The surface covered by the binder on SufU, a bacterial zinc-dependent sulfurtransferase, combines one face of a helix near the N-terminus with neighboring loops that carry glycine and cysteine. The binder is a nanobody, and its three variable loops are called CDR1, CDR2 and CDR3. All structures and effects on binding described here are inferred by computation, not measured.

Target sequence: MSLLDEIYKQTLLQHYKHPQNFGVLPPPVVSTPGVNPACGDQLELHLRLEGGQITQALWQGQGCAISMASASMMTGLIRGKTIPEALDLVAKFKAMIVDGAEPAPELGDLKVLAGVHKLPARVKCATLAWNTLEEALQRGR

Starting nanobody: QLQLVESGGGLVQAGGSMRLSCAASRNLDYYNVGWHRQAPGKQRELVAKIFLRGAYYADSVKGRFTISRDNTKNTVYLQMNSLKVEDTAVYYCAAESYLDGSQYWGQGTQVTVSS

This is the structural model for those sequences.
Amino acid sequence: MSLLDEIYKQTLLQHYKHPQNFGVLPPPVVSTPGVNPACGDQLELHLRLEGGQITQALWQGQGCAISMASASMMTGLIRGKTIPEALDLVAKFKAMIVDGAEPAPELGDLKVLAGVHKLPARVKCATLAWNTLEEALQRGR
Amino acid sequence: QLQLVESGGGLVQAGGSMRLSCAASRNLDYYNVGWHRQAPGKQRELVAKIFLRGAYYADSVKGRFTISRDNTKNTVYLQMNSLKVEDTAVYYCAAESYLDGSQYWGQGTQVTVSS
Repeated sequence: MSLLDEIYKQTLLQHYKHPQNFGVLPPPVVSTPGVNPACGDQLELHLRLEGGQITQALWQGQGCAISMASASMMTGLIRGKTIPEALDLVAKFKAMIVDGAEPAPELGDLKVLAGVHKLPARVKCATLAWNTLEEALQRGR
Repeated sequence: QLQLVESGGGLVQAGGSMRLSCAASRNLDYYNVGWHRQAPGKQRELVAKIFLRGAYYADSVKGRFTISRDNTKNTVYLQMNSLKVEDTAVYYCAAESYLDGSQYWGQGTQVTVSS
């Protein structure tokens, strides 16, 4: 493991122990569950959509440190984004994790998860939150 | 290197209870820890897994099994209540590092539930 792996470790653990945007939103909200039964990960994503824009994003869940950190950072990144912008971020994140593409600058701190591409058993952990987001945006607006 | 030692398995009557223990050679802060089982002729399945926040249970054991952790003893437990013949299997403790994906398994402990 390289020196970059130590930064990855610290970032992962910080979000695991102190997740951002962890909680529920009062109605009206779009709430979407996500489950990865192979790892036992599960989450629920709560979005408030106003005029085609994500004004608030909170989540609850349990899972491995990768799935928790991915959800924690995702909800911070997508706040204020329009639906097309958020779906573009989904595509860029999945390109990084699944295809090993160089991290798009718009992903910000999520680039620390780029190494997950080399861990096939962890790919679904990293993408769970983003698949849940994509489902939420297609159904709830 | 992390070492895992299971204990507590054996023979039990249907409807009975049993507690499995998984003692780790060091702190488990960077690991997902869970219990898997493999019945004869079946694939190994995840039974229960404990996270920092909450736990996962397979549908077949929900309400009957409880996973817990004692960080002062570096030990993870599986409390198994209302045991059924179908719960007969070798039970494995497994830990997986969040950091590099390294996976560690115990040797397994047999649980046999007789009718």

Numbering runs sequentially along each chain, without an antibody scheme. Each candidate is built on the current lead, the best design so far, and compared with it.

We begin with the CDR2 replacements F51N and A55T, and predicted binding is reduced. In the starting nanobody, F51 lies against target G40, Q62, G63 and C64, while the A55 backbone hydrogen-bonds to target Q62. The candidate cannot be placed reliably, so its own contacts are unknown.

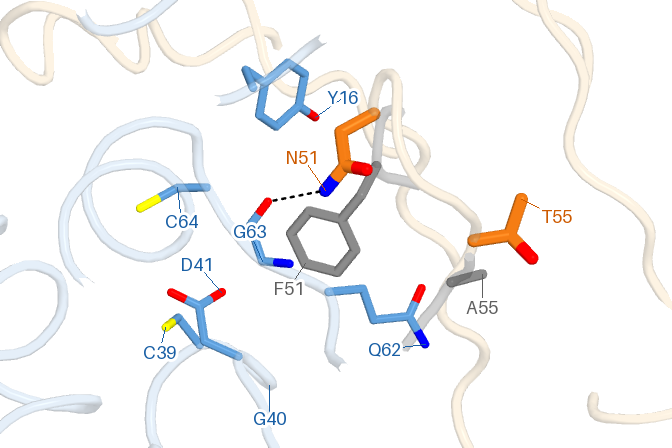
F51N and A55T near target G40, Q62 and C64, with old side chains gray, new ones orange and target residues blue. Each close-up shows one of several predicted models, with close polar atoms joined by dashes; the text follows the consensus of the predictions, so the two can differ.

Pairing F51Y with L52I also ranks lower. Binder L52 rests on target Y16 and K17, and its backbone hydrogen-bonds to Y16. Both replacements look conservative, but with no dependable structure we cannot tell whether the added hydroxyl or the shifted branching is responsible.

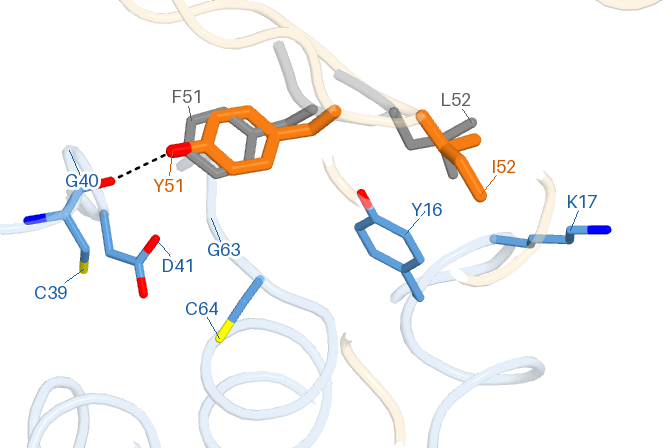
F51Y and L52I beside target Y16, K17 and G40.

With G101F in CDR3, predicted binding is greatly improved. Glycine has no lasting contact, whereas phenylalanine reaches target L12 and I66. Burying these hydrophobic side chains probably outweighs the packing lost elsewhere, on target R122 and A65. Binder Y56 also gains contact with target P37. This candidate becomes the current lead.

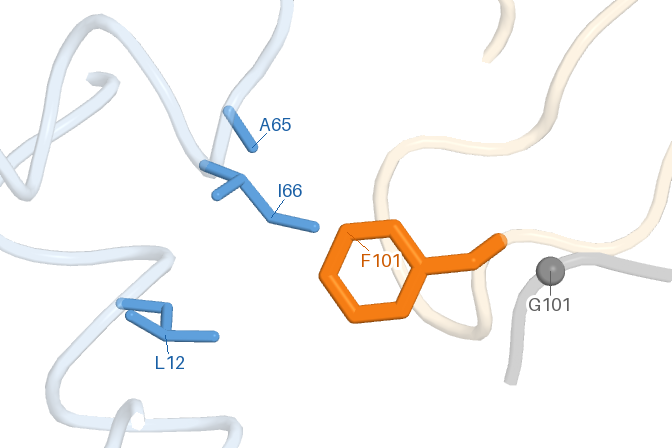
G101F with target L12, A65 and I66.

R53V with Y56K comes out far behind in the prediction. In the lead, R53 hydrogen-bonds to the backbone of target K17 and lies along P19 and F22, while binder Y56 covers target P37 and G40. No trustworthy complex emerges, and losing either set of contacts could be the cause.

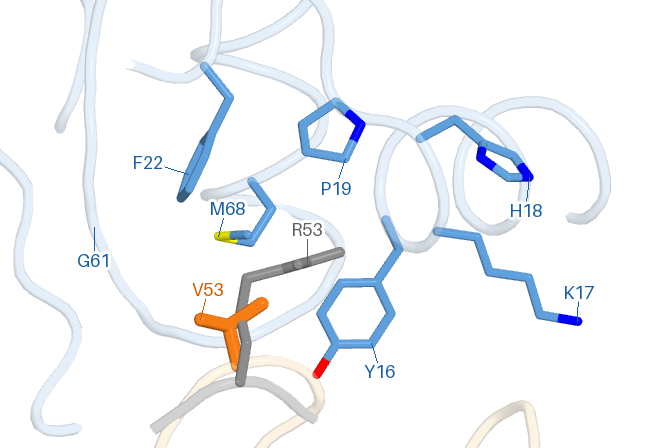
R53V near target K17, P19 and F22.

The combination of Y30T and F51Y is computed to be unfavorable. In CDR1, Y30 only grazes target K17, and threonine finds no steady partner. Binder Y51 keeps the ring's packing and adds hydrogen bonds to the backbone of target C39 and G40, so the contacts do not readily explain the decline.

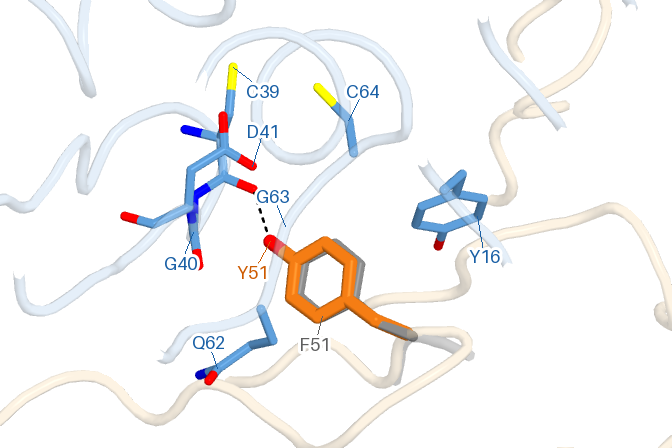
F51Y beside target C39, G40 and Q62.

A candidate carrying L52Y and F101K is predicted to bind much more weakly. Its position on the target is uncertain. Lysine would bring a charge to the hydrophobic patch at target L12 and I66, a plausible penalty, although tyrosine beside target Y16 and K17 may contribute.

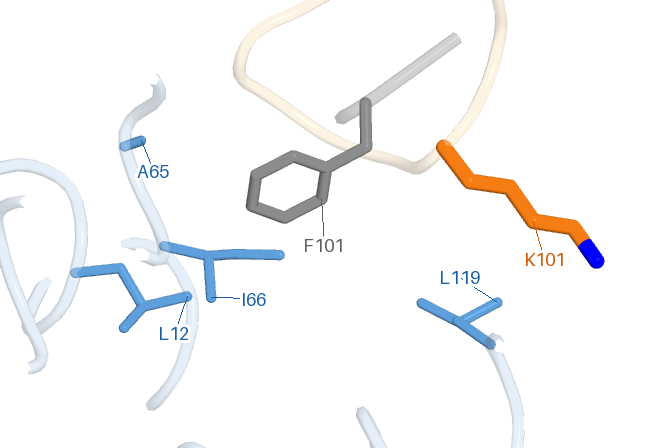
F101K laid onto the earlier design's pose, near target L12 and I66.

Y98A and L99I together leave predicted binding essentially unchanged. Binder Y98 touches target L13 and Y16; alanine keeps the Y16 contact and forms a backbone-to-backbone hydrogen bond with target A65. Isoleucine, like leucine, sits on target L13. The ring at binder position 98 seems dispensable in this pairing, but neither replacement is kept.

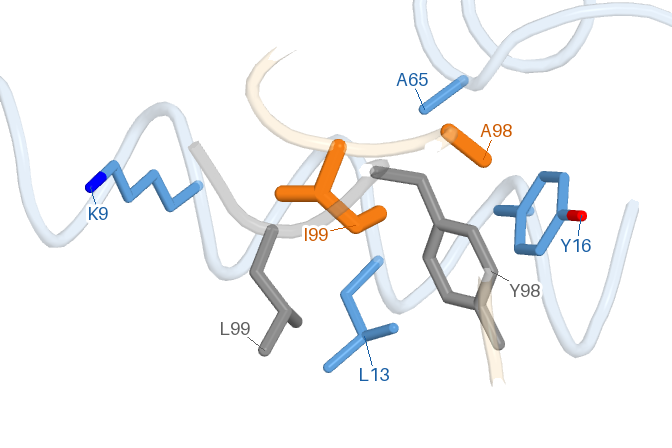
Y98A and L99I with target L13, Y16 and A65.

Introducing L52P and R53G reduces predicted binding. Proline retains contact with target Y16 but loses K17. Glycine merely brushes target Q62, giving up arginine's hydrogen bond and its packing on P19 and F22. CDR2 probably now covers too little of this surface.

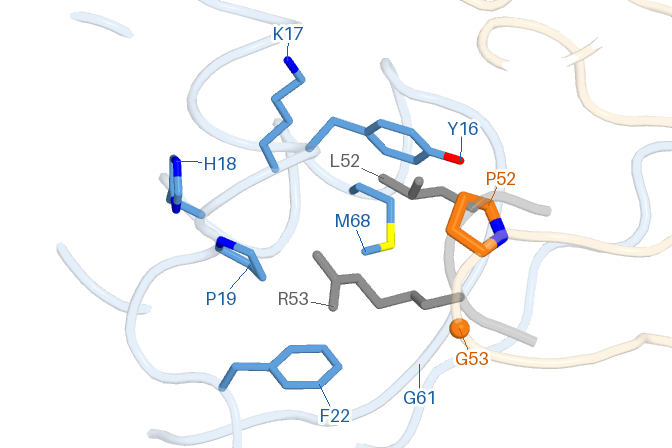
L52P and R53G near target Y16, K17, P19 and F22.

At the same positions, L52W with R53W ranks far lower. Binder W52 still meets target Y16 and K17. W53 hydrogen-bonds to the backbone of target Y16 instead of K17, and trades F22 for M68 while keeping P19. These contacts alone do not account for so large a drop.

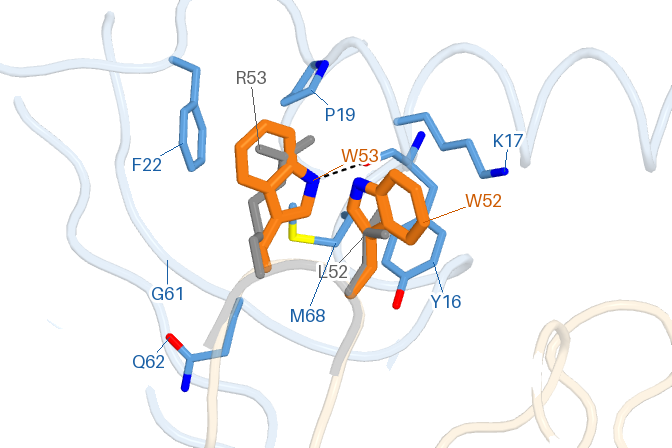
L52W and R53W among target Y16, K17, P19 and M68.

F51M with E96D comes out about level in the prediction and is not carried forward. Methionine covers target Q62 and G63, though no longer G40, and aspartate preserves the salt bridge to target R122. Each keeps the general chemistry of its position, which may be why the pair is tolerated, even with binder K49 now near the like charge of R122.

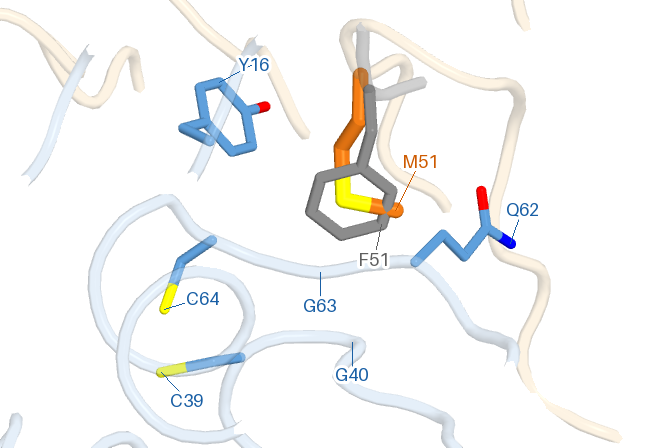
F51M beside target G40, Q62 and G63.

When F51N is combined with L99Y, predicted binding is sharply reduced. The lead's F51 covers target G40, Q62 and G63, and its L99 touches target L13; the new contacts cannot be assigned. Both candidates with N51 fall behind, suggesting that a small polar group substitutes poorly for the ring, though neither tests it alone.

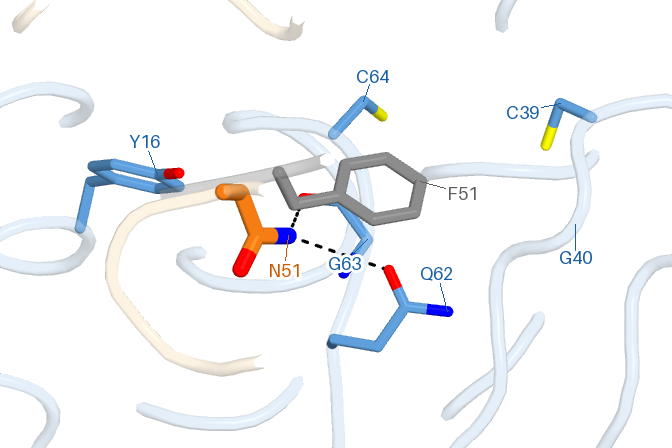
F51N near target G40, Q62 and G63.

The single replacement N32V in CDR1 is computed to be strongly unfavorable. Asparagine hydrogen-bonds to target Y16, which a valine side chain cannot do. The candidate has no reliable modelled complex, but depriving that tyrosine of a polar partner is a reasonable explanation.

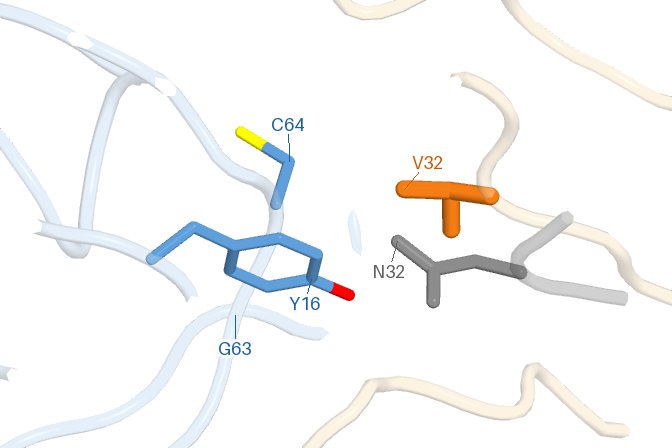
N32V with target Y16, G63 and C64.

Y56M ranks lower than the current lead. Tyrosine spans target P37 and G40, whereas methionine reaches only G40, and binder F101 also slips off target L12. Aromatic rings often stack well on proline, so the missing P37 contact may matter.

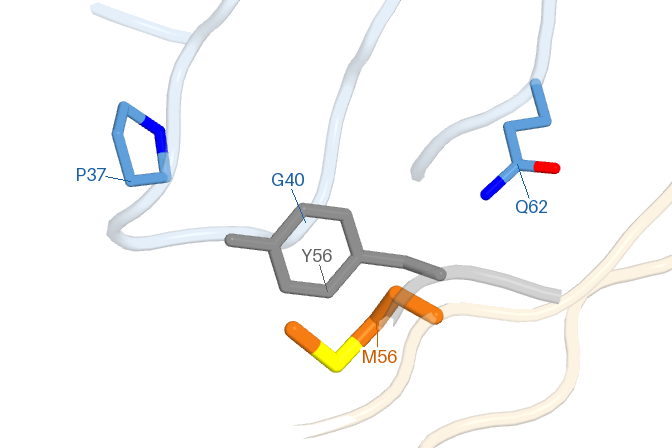
Y56M beside target P37 and G40.

With Y56I, the nanobody is predicted to bind far more weakly. No clear binding arrangement is found. A short, branched side chain presumably reproduces tyrosine's flat contact with target P37 and G40 even less well than flexible methionine does.

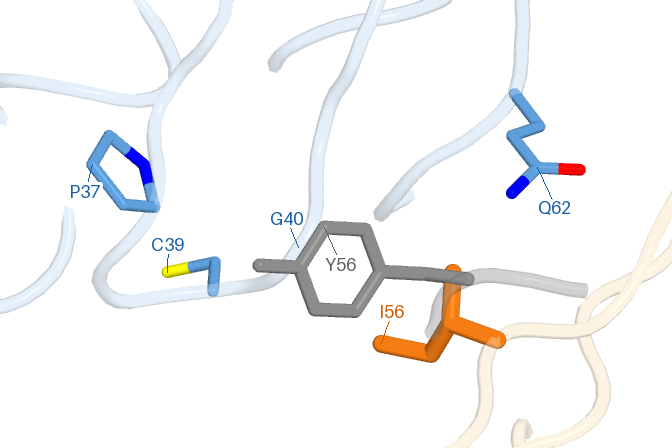
Y56I near target P37, C39 and G40.

On its own, F51Y comes out far behind in the prediction. Tyrosine again adds hydrogen bonds to the backbone of target C39 and G40, but binder Y56 loses target P37 and binder F101 loses target L12. Accommodating the hydroxyl may shift the nanobody. Notice that extra hydrogen bonds need not make a better interface.

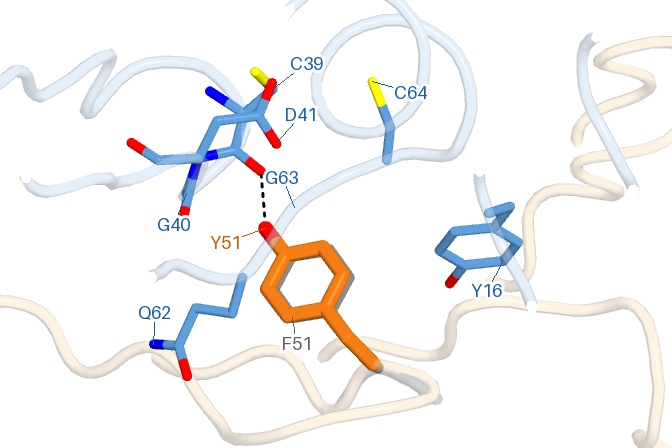
F51Y with target C39, G40, G63 and C64.

For F101W with Q103W, predicted binding is reduced. Binder W101 keeps target L12 and I66 and extends to V116 and L119, while binder residue 103 only skims target R122 in either form. Broader contact brings no benefit here, and the cost cannot be assigned to either tryptophan.

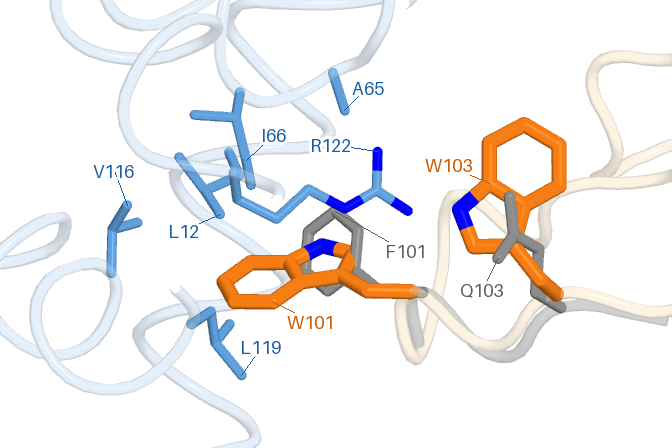
F101W and Q103W near target L12, I66, L119 and R122.

N32D with Q103E ranks higher and becomes the current lead. The contacts hardly change: aspartate keeps the hydrogen bond to target Y16, and glutamate remains at the fringe of target R122. A carboxylate may accept a stronger hydrogen bond, and negative charge may suit the nearby arginine, but the two effects are not separated.

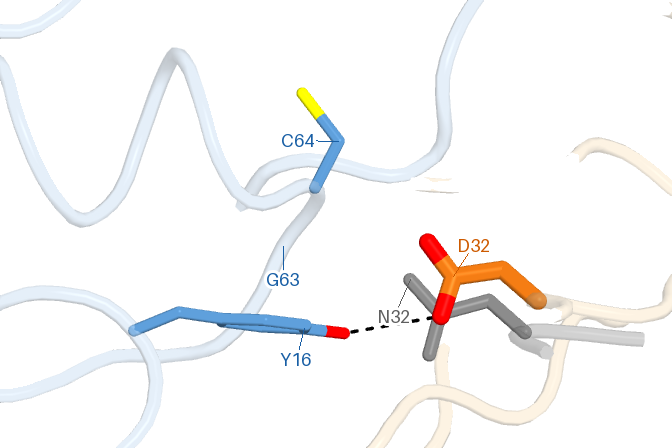
N32D beside target Y16, G63 and C64.

Adding L52W and R53H improves predicted binding, and both are kept. Tryptophan preserves leucine's contacts with target Y16 and K17. Histidine, like arginine, touches target P19 and hydrogen-bonds to the K17 backbone; it gives up F22 but adds a bond to the Y16 backbone and packing on K17 and M68. Binder E103 now forms a salt bridge with target R122. W52 fares much worse beside W53, so a compact neighbor may suit it, although that candidate also lacks D32 and E103.

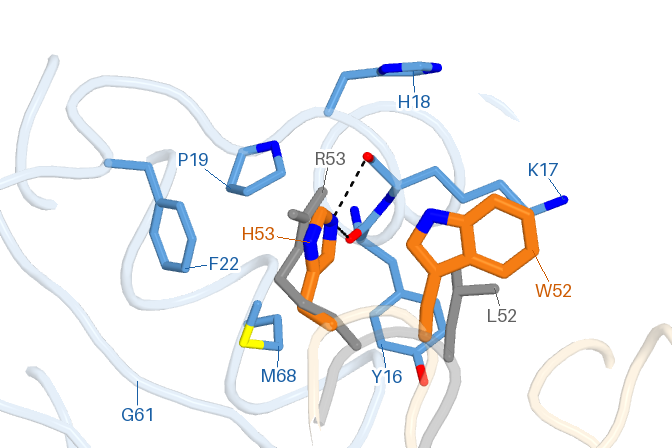
L52W and R53H with target Y16, K17, P19 and M68.

This candidate is the best overall. It carries N32D, L52W, R53H, G101F and Q103E, ranks far above the starting nanobody, and has a confidently predicted interface.

Final nanobody: QLQLVESGGGLVQAGGSMRLSCAASRNLDYYDVGWHRQAPGKQRELVAKIFWHGAYYADSVKGRFTISRDNTKNTVYLQMNSLKVEDTAVYYCAAESYLDFSEYWGQGTQVTVSS

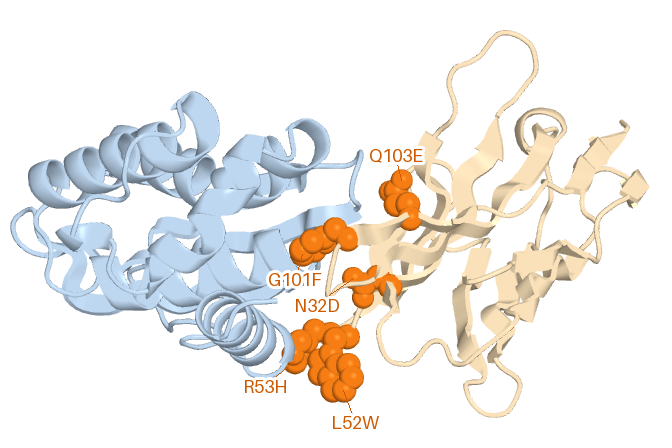
The whole final complex, with the target pale blue, the binder pale orange and side chains that differ from the start as orange spheres.

Against SufU, the predictions favor hydrophobic packing supported by well-placed polar groups. The clearest gain comes from phenylalanine at binder position 101, against target I66. Position 51 favors phenylalanine over target Q62 and G63, with methionine tolerated in the pairing tried, and position 56 favors tyrosine over target P37 and G40. Position 32 favors a hydrogen-bonding partner for target Y16, and the best design combines this with W52 and H53 around target Y16 to P19, and with acidic residues at 96 and 103 facing target R122. Binder positions 98 and 99 appear more forgiving.

The predictions disfavor tyrosine at binder position 51, valine at 32, and methionine or isoleucine at 56. Paired replacements also argue, less directly, against asparagine at 51, lysine at 101, valine or glycine at 53, and tryptophans together at 52 and 53 or at 101 and 103.